Engineer: The target is FAD assembly factor SdhE from Alphaproteobacteria.

Target sequence: MSFNSLKKTIKYRVSYSGTKETDILYKRYFINQLDKFNQKDLEDIESLLNQFSDNEIYNFLTSKVIIPLEFKRIFNKILNEK

Starting antibody Fv, numbered sequentially along each chain: VH: QVQLKESGPGLVAPSQSLSITCTVSGFPLADYVVHWVRQPPGKGLEWLGVILFSGSTSYNSALMSRVSISKDNSKSQVFLKMKSLQTDDTAMYYCARANFDEEYLRRRIDYWGQGTSVTVSS VL: QAVVTQESALTTSPGETVTLTCRSSTGAVTARHHTNWVQEKPDHLFTGLIGGTSNRIPGVPARFSGSLIGDKAALTITGAQTEDEAIYFCALELPKGVVFGGGTKLTVL

This is the structural model for those sequences.
């Protein structure tokens, strides 16, 4: 699976959401940061997008729900905008 | 020239499985999204599912237990598999390419295959 | 289950402007739904016209345009031609996947 194919898949997946509020967060945390993610990071992001609904991811990004342990590393990176 | 061509078995007995191959040319399959859609005789279009750039898939929830989509980028082929066919699965089956404009985040279903007829009959 | 509704049939004449609409049972159609319009001609010839609500696919005649009108997506044919006689489907991208409308049979007399 190529790095570019994975990057495009993630971009495609986060360009669609059910709400305006989620679209804003998806642009902020995924689209605008896409170039900082390596192969492992993109694989973990695709995994979380496959496993959770847009609403669940919204709740993780806004700290309303505790992030599952197996995704903690990638969410720490997503939320660290530096 | 962008082309998509479906190839399938034509006739399938009830309870058997269906395999259809979509062979594409004129574009690199890895850079595009491919949808599968069917049209029963005299009826409208029903979306079956999609395969994305990485091979990630999404399916019509009413059919997802029976449908599987995969691809081989090096052979320019997309595969549709369905199990447990019944007579109401009789339809024309199509693959269709979708373009993704990354700058504007826009999606377009642009080129369709000619379709392949599948009849489910004893 | 979302239902996407289109006029079942419309009749127009050459040179007339005709508008086909596409409505969702789940609420207003917006740009987020990435509305696609597809033309079906005999025998089972499908051609993409519009994607992303208003983005015309290269090679599609300029008389075809896409828009949002009120709560619906719309396909407008400005100056209809006899070869435009066809069935037109819209498709909406919804959370559970792509849902097609029932199709509008356009007759050009």
């Amino acid at each position: 699976m190529s790095f570019n194919s994975l990057k495009k898949t993630i971009k495609y997946r986060v360009s669609y959401s059910g709400t305006k509020e989620t679209d804003i967060l998806y642009k902020r945390y995924f689209i605008n940061q896409l170039d900082k993610f390596n192969q492992k990071d993109l694989e973990d992001i695709e995994s979380l997008l496959n496993q959770f609904s847009d609403n669940e991811i919204y709740n993780f990004l806004t700290s309303k729900v505790i992030i599952p342990l197996e995704f903690k590393r990638i969410f720490n990176k997503i939320l660290n905008e530096k | 020239q962008v082309q998509l061509k479906e190839s399938g078995p034509g006739l399938v007995a009830p309870s058997q499985s269906l395999s259809i191959t979509c062979t594409v040319s004129g574009f690199p399959l890895a850079d595009y999204v491919v949808h599968w859609v069917r049209q029963p005789p005299g009826k409208g279009l029903e979306w079956l599912g999609v395969i994305l750039f990485s091979g990630s898939t999404s399916y019509n929830s009413a059919l997802m237990s029976r449908v599987s989509i995969s691809k081989d980028n090096s052979k320019s082929q997309v595969f549709l598999k369905m199990k447990s066919l019944q007579t109401d699965d009789t339809a024309m089956y199509y693959c269709a390419r979708a373009n993704f404009d990354e700058e504007y985040l826009r999606r377009r279903i642009d080129y369709w295959g000619q379709g392949t007829s599948v009849t489910v009959s004893s | 289950q979302a239902v996407v509704t289109q006029e079942s049939a419309l009749t127009t004449s050459p040179g007339e402007t005709v508008t086909l609409t596409c409505r969702s049972s789940t609420g207003a159609v917006t740009a987020r739904h990435h509305t696609n319009w597809v033309q079906e001609k005999p025998d089972h010839l499908f051609t993409g016209l519009i994607g992303g609500t208003s983005n015309r696919i290269p090679g599609v005649p300029a008389r075809f345009s896409g828009s949002l009108i009120g709560d619906k997506a719309a396909l407008t044919i400005t100056g209809a031609q006899t070869e435009d006689e066809a069935i037109y489907f819209c498709a909406l991208e919804l959370p559970k996947g792509v849902v097609f409308g029932g199709g509008t049979k356009l007759t050009v007399l």

Analyst: All structures and binding effects here are computed predictions, not laboratory measurements.

Engineer: The first trial is heavy-chain F53→W, where phenylalanine lies against target S5, K8, T9 and Y12. Good or bad for binding?

Analyst: Bad, by prediction. Tryptophan reaches the same residues, but heavy-chain D31, V33 and F100 lose contacts with target K8, Y12 and S15, respectively. The larger ring may hold its neighbours away. The starting design remains the template, our best so far.

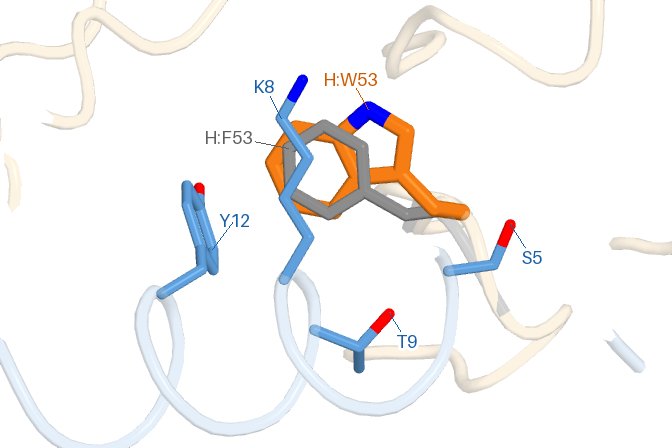
Heavy-chain F53→W, old side chain gray and new orange, with target S5, K8, T9 and Y12 in blue. Here and below, any dashes link polar atoms that lie close in one sampled model; the text goes by what most predictions agree on, which may be fewer bonds.

Engineer: Heavy-chain F100 rests on target K11, Y12 and S15. How does F100→L stack up against the template?

Analyst: Roughly level in predicted binding, so it is not kept. Leucine holds K11 and Y12 but misses S15. New hydrogen bonds from light-chain R32 and H34 to the target backbone may offset losses here and nearby.

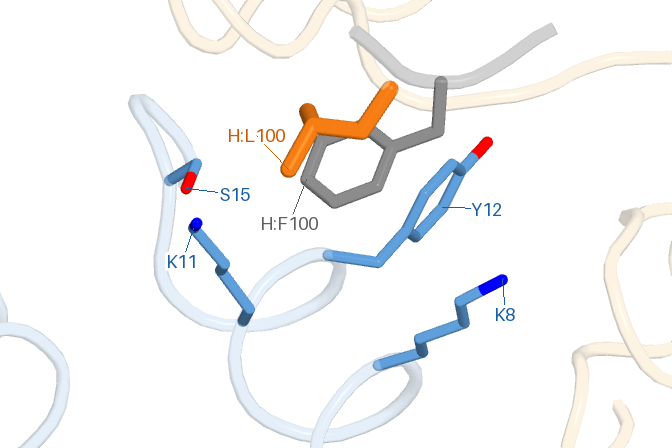
Heavy-chain F100→L with target K8, K11, Y12 and S15.

Engineer: Is heavy-chain F53→M, replacing the ring against target S5, K8, T9 and Y12, a downgrade?

Analyst: Yes, a large predicted downgrade. Methionine loses S5, the binding pose shifts, and heavy-chain F100 leaves target S15. A flexible chain probably braces this helix less well than a flat ring.

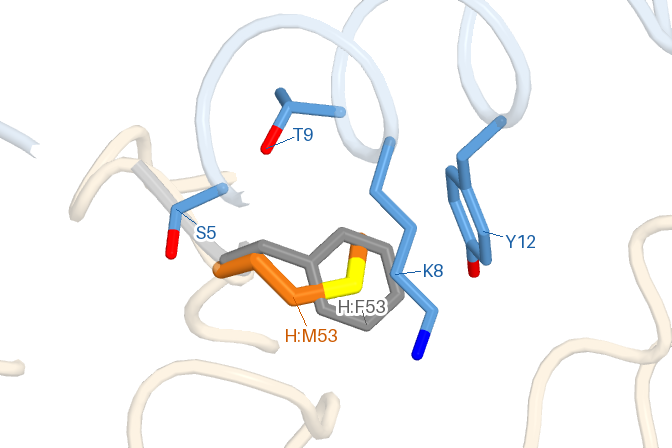
Heavy-chain F53→M with target S5, K8, T9 and Y12.

Engineer: Heavy-chain F53→R puts a charge in place of that same ring. Good or bad?

Analyst: Very bad, in the prediction. No reliable binding arrangement emerges, so there are no new contacts to describe. Arginine's positive charge may be unwelcome beside target K8.

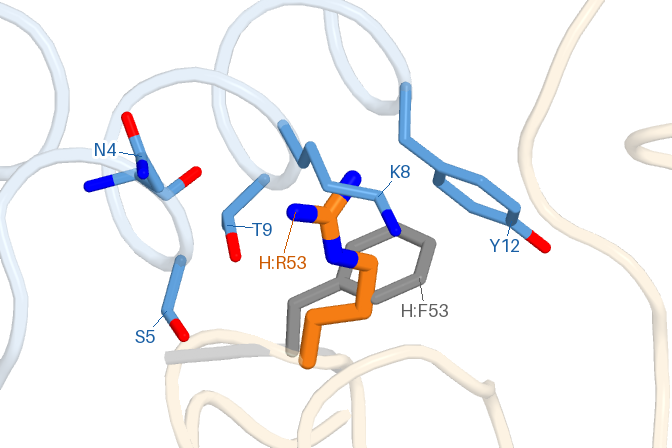
Heavy-chain F53→R, overlaid on the earlier design's pose, with target N4, S5, K8, T9 and Y12.

Engineer: Light-chain K96, in CDR-L3, has no consistent contact with the target. How does K96→R compare with the template?

Analyst: It is predicted to come out ahead, and becomes the template. Arginine makes no lasting contact either, and heavy-chain F53 loses its contact with target T9. The contacts do not explain the gain.

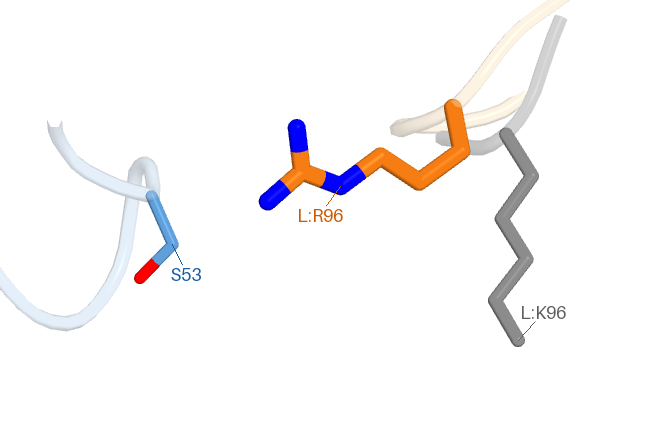
Light-chain K96→R with target S53.

Engineer: Next is heavy-chain F53→L with light-chain E93→I/L94→F. F53 touches target S5, K8 and Y12, while both light-chain residues make backbone hydrogen bonds to target Y16. Should we consider this a downgrade?

Analyst: Yes, a severe one by prediction, with no dependable placement on the target. Losing the phenylalanine is a plausible cause given the earlier trials, but the three edits cannot be separated.

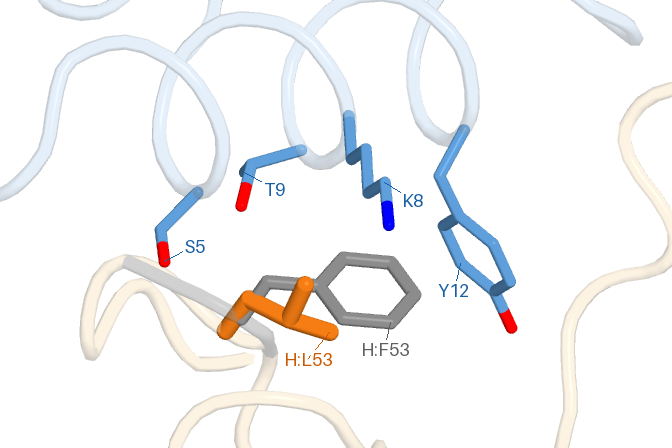
Heavy-chain F53→L with target S5, K8, T9 and Y12.

Engineer: Heavy-chain A98, in CDR-H3, has no regular partner on the target. Is A98→D good or bad for binding?

Analyst: Good, as computed, and it joins the template. Aspartate sits against target Y12 and hydrogen-bonds to it. Further hydrogen bonds link heavy-chain H35 to Y12, heavy-chain S56 to target E46, and light-chain H34 to the backbone of target S15. The carboxylate probably gives the tyrosine hydroxyl a partner that alanine cannot supply.

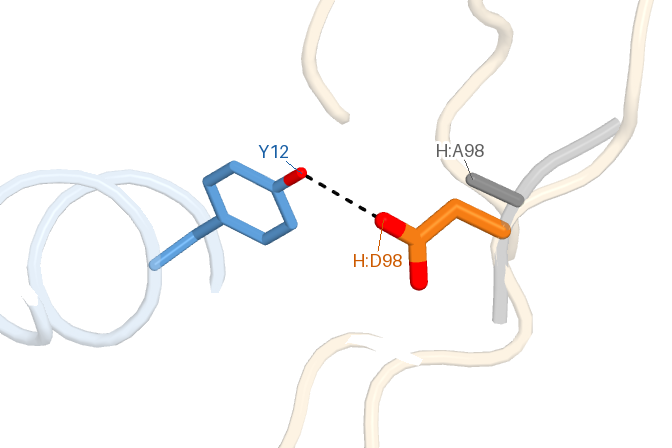
Heavy-chain A98→D with target Y12.

Engineer: Now heavy-chain V34→L with light-chain A31→S/E93→Q. Only E93 consistently touches the target, at Y16. How does this stack up?

Analyst: Ahead in predicted binding, so all three edits carry forward. Glutamine still rests on Y16, and the other two make no stable contact. Heavy-chain F53 loses target Y12, and light-chain H34 loses Y16. These changes offer no clear explanation, and no single edit can take the credit.

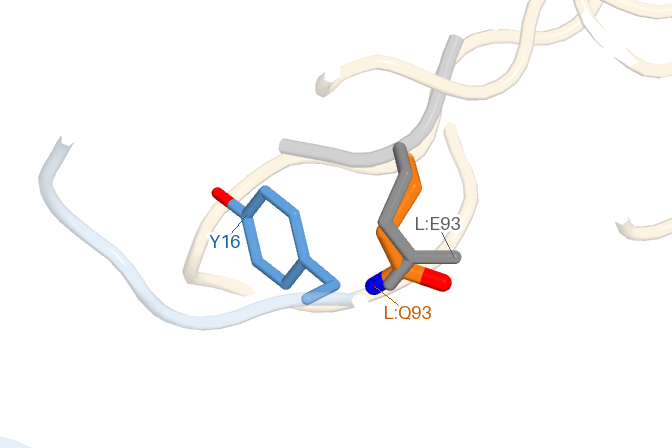
Light-chain E93→Q with target Y16.

Engineer: Consider heavy-chain S54→M/E102→G/L105→I. S54 touches target M1 and hydrogen-bonds to T9 and E46. E102 touches target K8 and forms a salt bridge with K11, and L105 meets target K11 and I31. Is this a downgrade?

Analyst: Yes, a predicted downgrade. Methionine touches target M1 and L6 but loses serine's hydrogen bonds. Glycine offers K11 only a backbone hydrogen bond, and isoleucine meets target K11 and S15. The lost polar bonds are a likely cost, though each edit's share is unknown.

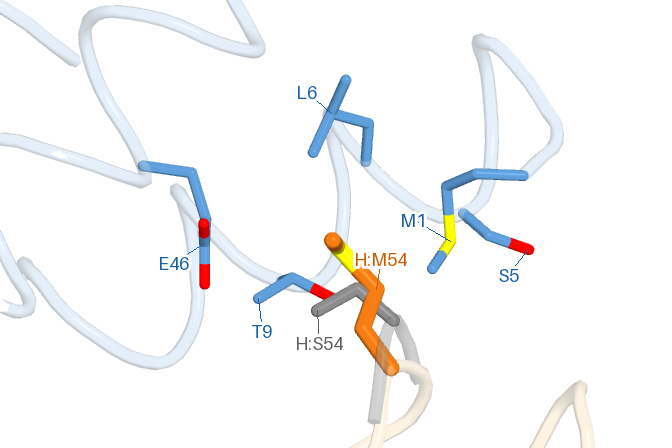
Heavy-chain S54→M with target M1, S5, L6, T9 and E46.

Engineer: Heavy-chain D98→E lengthens the acid that hydrogen-bonds to target Y12. Good or bad?

Analyst: Bad for predicted binding. Glutamate keeps that bond, but heavy-chain H35 and S56 lose theirs to target Y12 and E46, as does light-chain R32 to the backbone of target T19. The extra length seems to disturb the surrounding network.

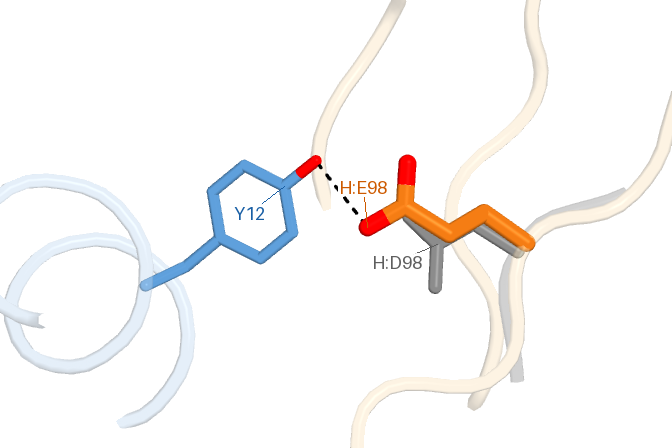
Heavy-chain D98→E with target Y12.

Engineer: Heavy-chain L52, in CDR-H2, nestles against target T9 and Y12. Where does L52→Q stand against the template?

Analyst: Behind it, by prediction. Glutamine keeps only Y12. Despite some new contacts elsewhere, heavy-chain D31 loses its salt bridge to target K8, and heavy-chain H35 its bond to Y12. A polar amide probably fits this spot less well than a compact hydrophobic group.

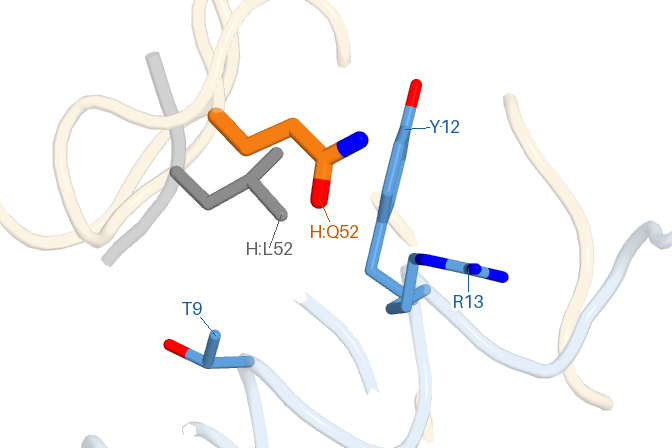
Heavy-chain L52→Q with target T9, Y12 and R13.

Engineer: Light-chain L94 only grazes target Y16. Would L94→I count as a downgrade?

Analyst: No, the prediction is essentially a lateral move, and the template stays. Isoleucine also just brushes Y16, while light-chain R32 and P95 gain contact with it. This side chain may be too peripheral to matter much.

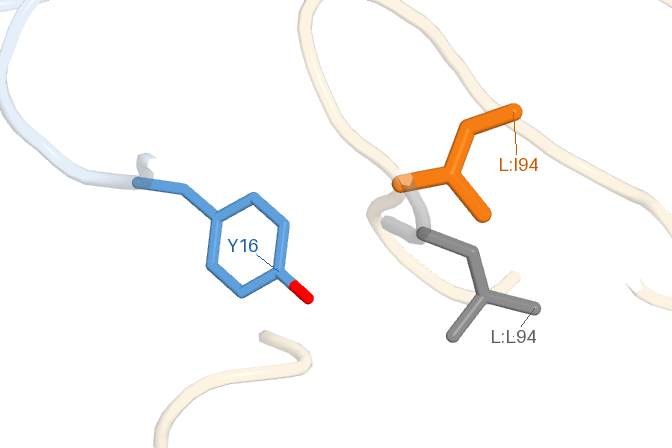
Light-chain L94→I with target Y16.

Engineer: Take heavy-chain L52→F/S56→D with light-chain Q93→L. L52 touches target T9 and Y12, S56 hydrogen-bonds to target E46 and N50, and Q93 lies on target Y16. Good or bad?

Analyst: Bad, as modelled. Phenylalanine adds contact with target R13, and leucine keeps Y16. Aspartate keeps the N50 bond and forms a salt bridge with R13, but sits close to the negative E46. That repulsion may outweigh the gains, although this trial does not isolate it.

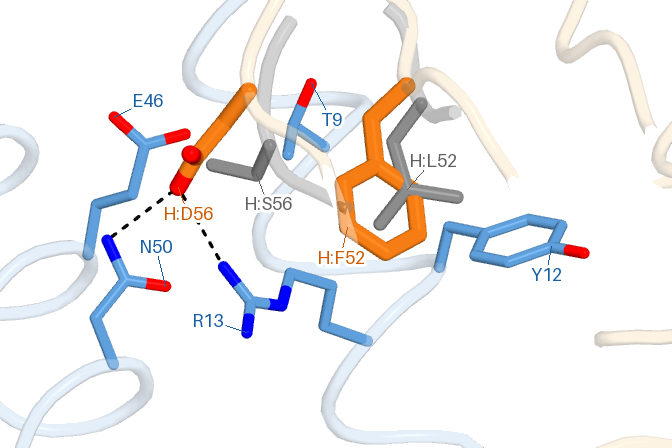
Heavy-chain L52→F/S56→D with target T9, Y12, R13, E46 and N50.

Engineer: Heavy-chain E102 touches target K8 and pairs with the charge of K11. How does E102→R compare?

Analyst: It falls behind the template in predicted binding. The salt bridge gives way to a backbone hydrogen bond, and arginine brings positive charge close to K8. These lysines appear to prefer an acidic partner.

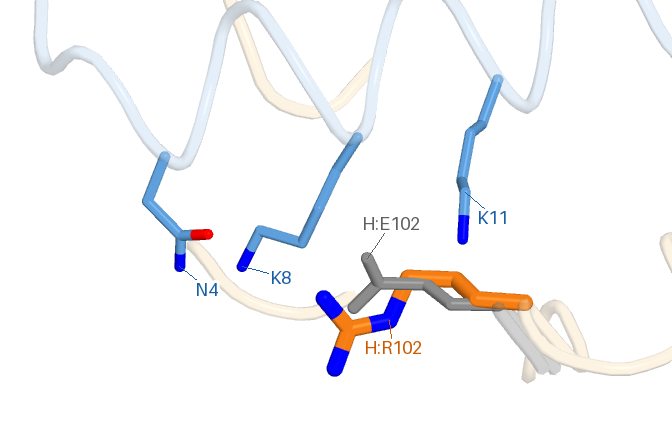
Heavy-chain E102→R with target N4, K8 and K11.

Engineer: Heavy-chain F100 now rests on target K11 and Y12. Is F100→I a step down?

Analyst: Yes, a large predicted drop. Isoleucine keeps only Y12, and heavy-chain E102 also loses its close packing with K11. Since leucine is tolerated in an earlier template, shape may matter more than aromaticity: isoleucine branches nearer the backbone.

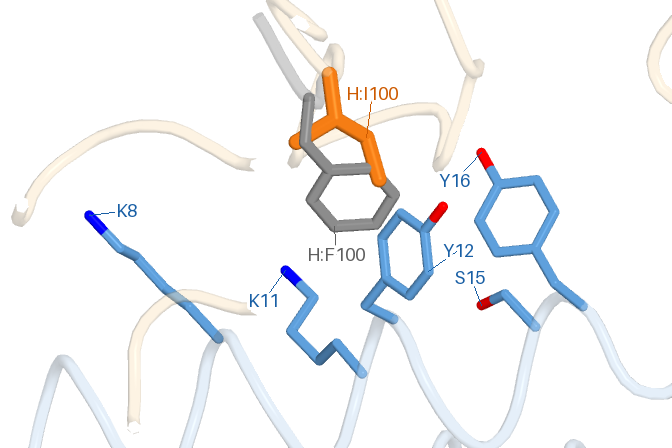
Heavy-chain F100→I with target K8, K11, Y12, S15 and Y16.

Engineer: Heavy-chain S56 hydrogen-bonds to target E46 and N50. Good or bad for binding: S56→T?

Analyst: Neither, by prediction, so serine stays. Threonine loses the N50 bond but keeps the one to E46, suggesting that either small hydroxyl side chain can serve.

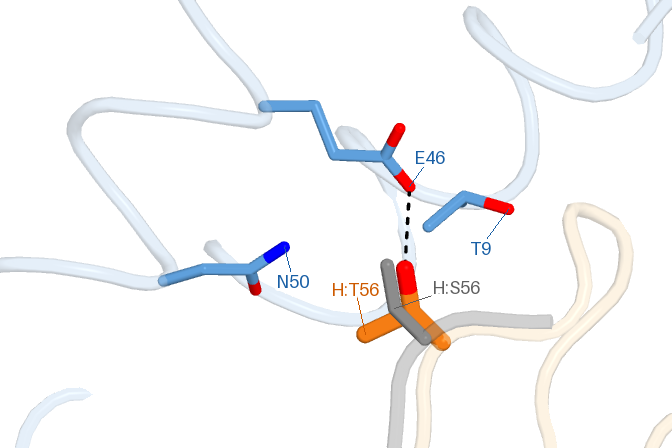
Heavy-chain S56→T with target T9, E46 and N50.

Engineer: How does light-chain L94→Q fare, replacing the leucine that skims target Y16?

Analyst: Roughly level in the prediction, leaving the template unchanged. Glutamine hardly meets Y16 either. Tolerance of both polar and hydrophobic replacements suggests that this side chain contributes little.

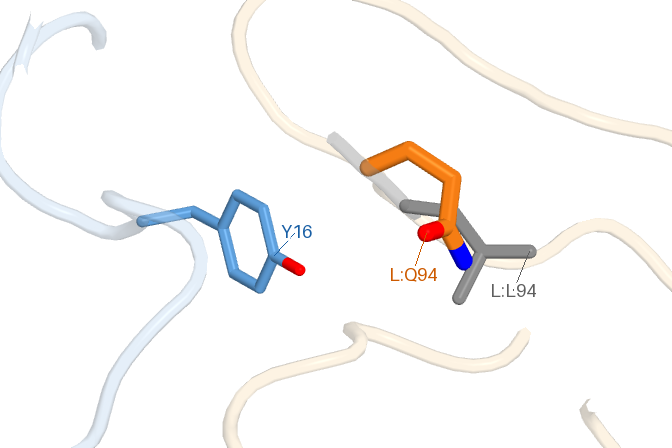
Light-chain L94→Q with target Y16.

Engineer: What about heavy-chain D98→A with light-chain T35→V/Q93→E? D98 hydrogen-bonds to target Y12, T35 has no persistent contact, and Q93 rests on target Y16. Is it a downgrade?

Analyst: Yes, a computed downgrade. Alanine loses Y12, and the bond from heavy-chain H35 goes too. Valine makes no stable contact, and glutamate only grazes Y12 and Y16. The result fits the earlier benefit of aspartate, though the light-chain edits may contribute.

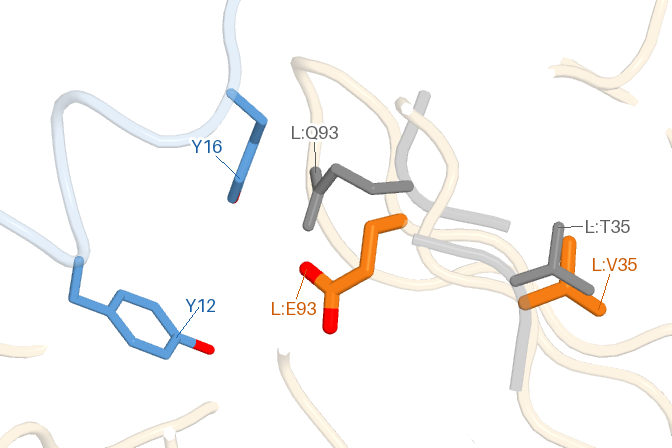
Light-chain T35→V/Q93→E with target Y12 and Y16.

Engineer: Which design is best overall?

Analyst: The one carrying heavy-chain V34→L/A98→D and light-chain A31→S/E93→Q/K96→R. It is predicted to bind far better than the start, with a confidently modelled interface.

Final sequence: VH: QVQLKESGPGLVAPSQSLSITCTVSGFPLADYVLHWVRQPPGKGLEWLGVILFSGSTSYNSALMSRVSISKDNSKSQVFLKMKSLQTDDTAMYYCARDNFDEEYLRRRIDYWGQGTSVTVSS VL: QAVVTQESALTTSPGETVTLTCRSSTGAVTSRHHTNWVQEKPDHLFTGLIGGTSNRIPGVPARFSGSLIGDKAALTITGAQTEDEAIYFCALQLPRGVVFGGGTKLTVL

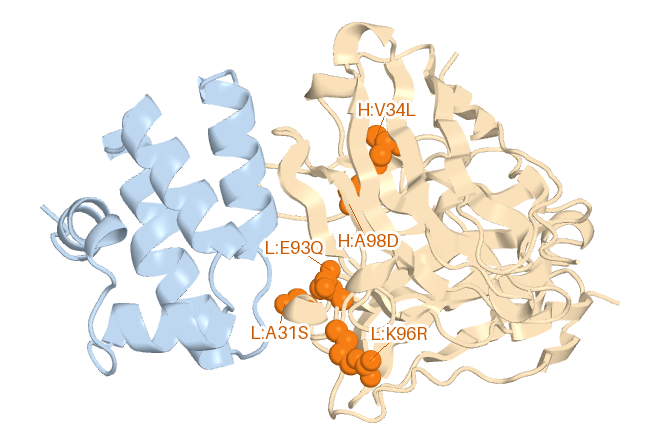
The whole final complex, target pale blue and binder pale orange, with side chains that differ from the start as orange spheres.

Engineer: What does this target want from a binder?

Analyst: The predictions favor surrounding target Y12 with both packing and hydrogen bonds. Heavy-chain V33, L52, F100 and R107 lie against it, while heavy-chain H35 and a short acid at 98 supply polar partners. Along the same target helix, they favor leucine at heavy-chain 52, phenylalanine at 53, and phenylalanine or leucine at 100.

Around that core, the favored design matches charges: heavy-chain D31 and E102 pair with target K8 and K11, and light-chain R32 with target D23, though only E102 is probed by edits. Small hydroxyl side chains at heavy-chain 54 and 56 suit target E46. Light-chain Q93 rests on target Y16, light-chain 94 tolerates variety, and arginine is favored at light-chain 96 for no evident reason.

The predictions argue against replacing heavy-chain F53 and, on that chain, against glutamine at 52, a longer acid at 98, isoleucine at 100 or a positive charge at 102. Less certainly, since the evidence comes from combined edits, they also disfavor giving up the hydrogen bonds of heavy-chain S54 or placing an acid beside target E46.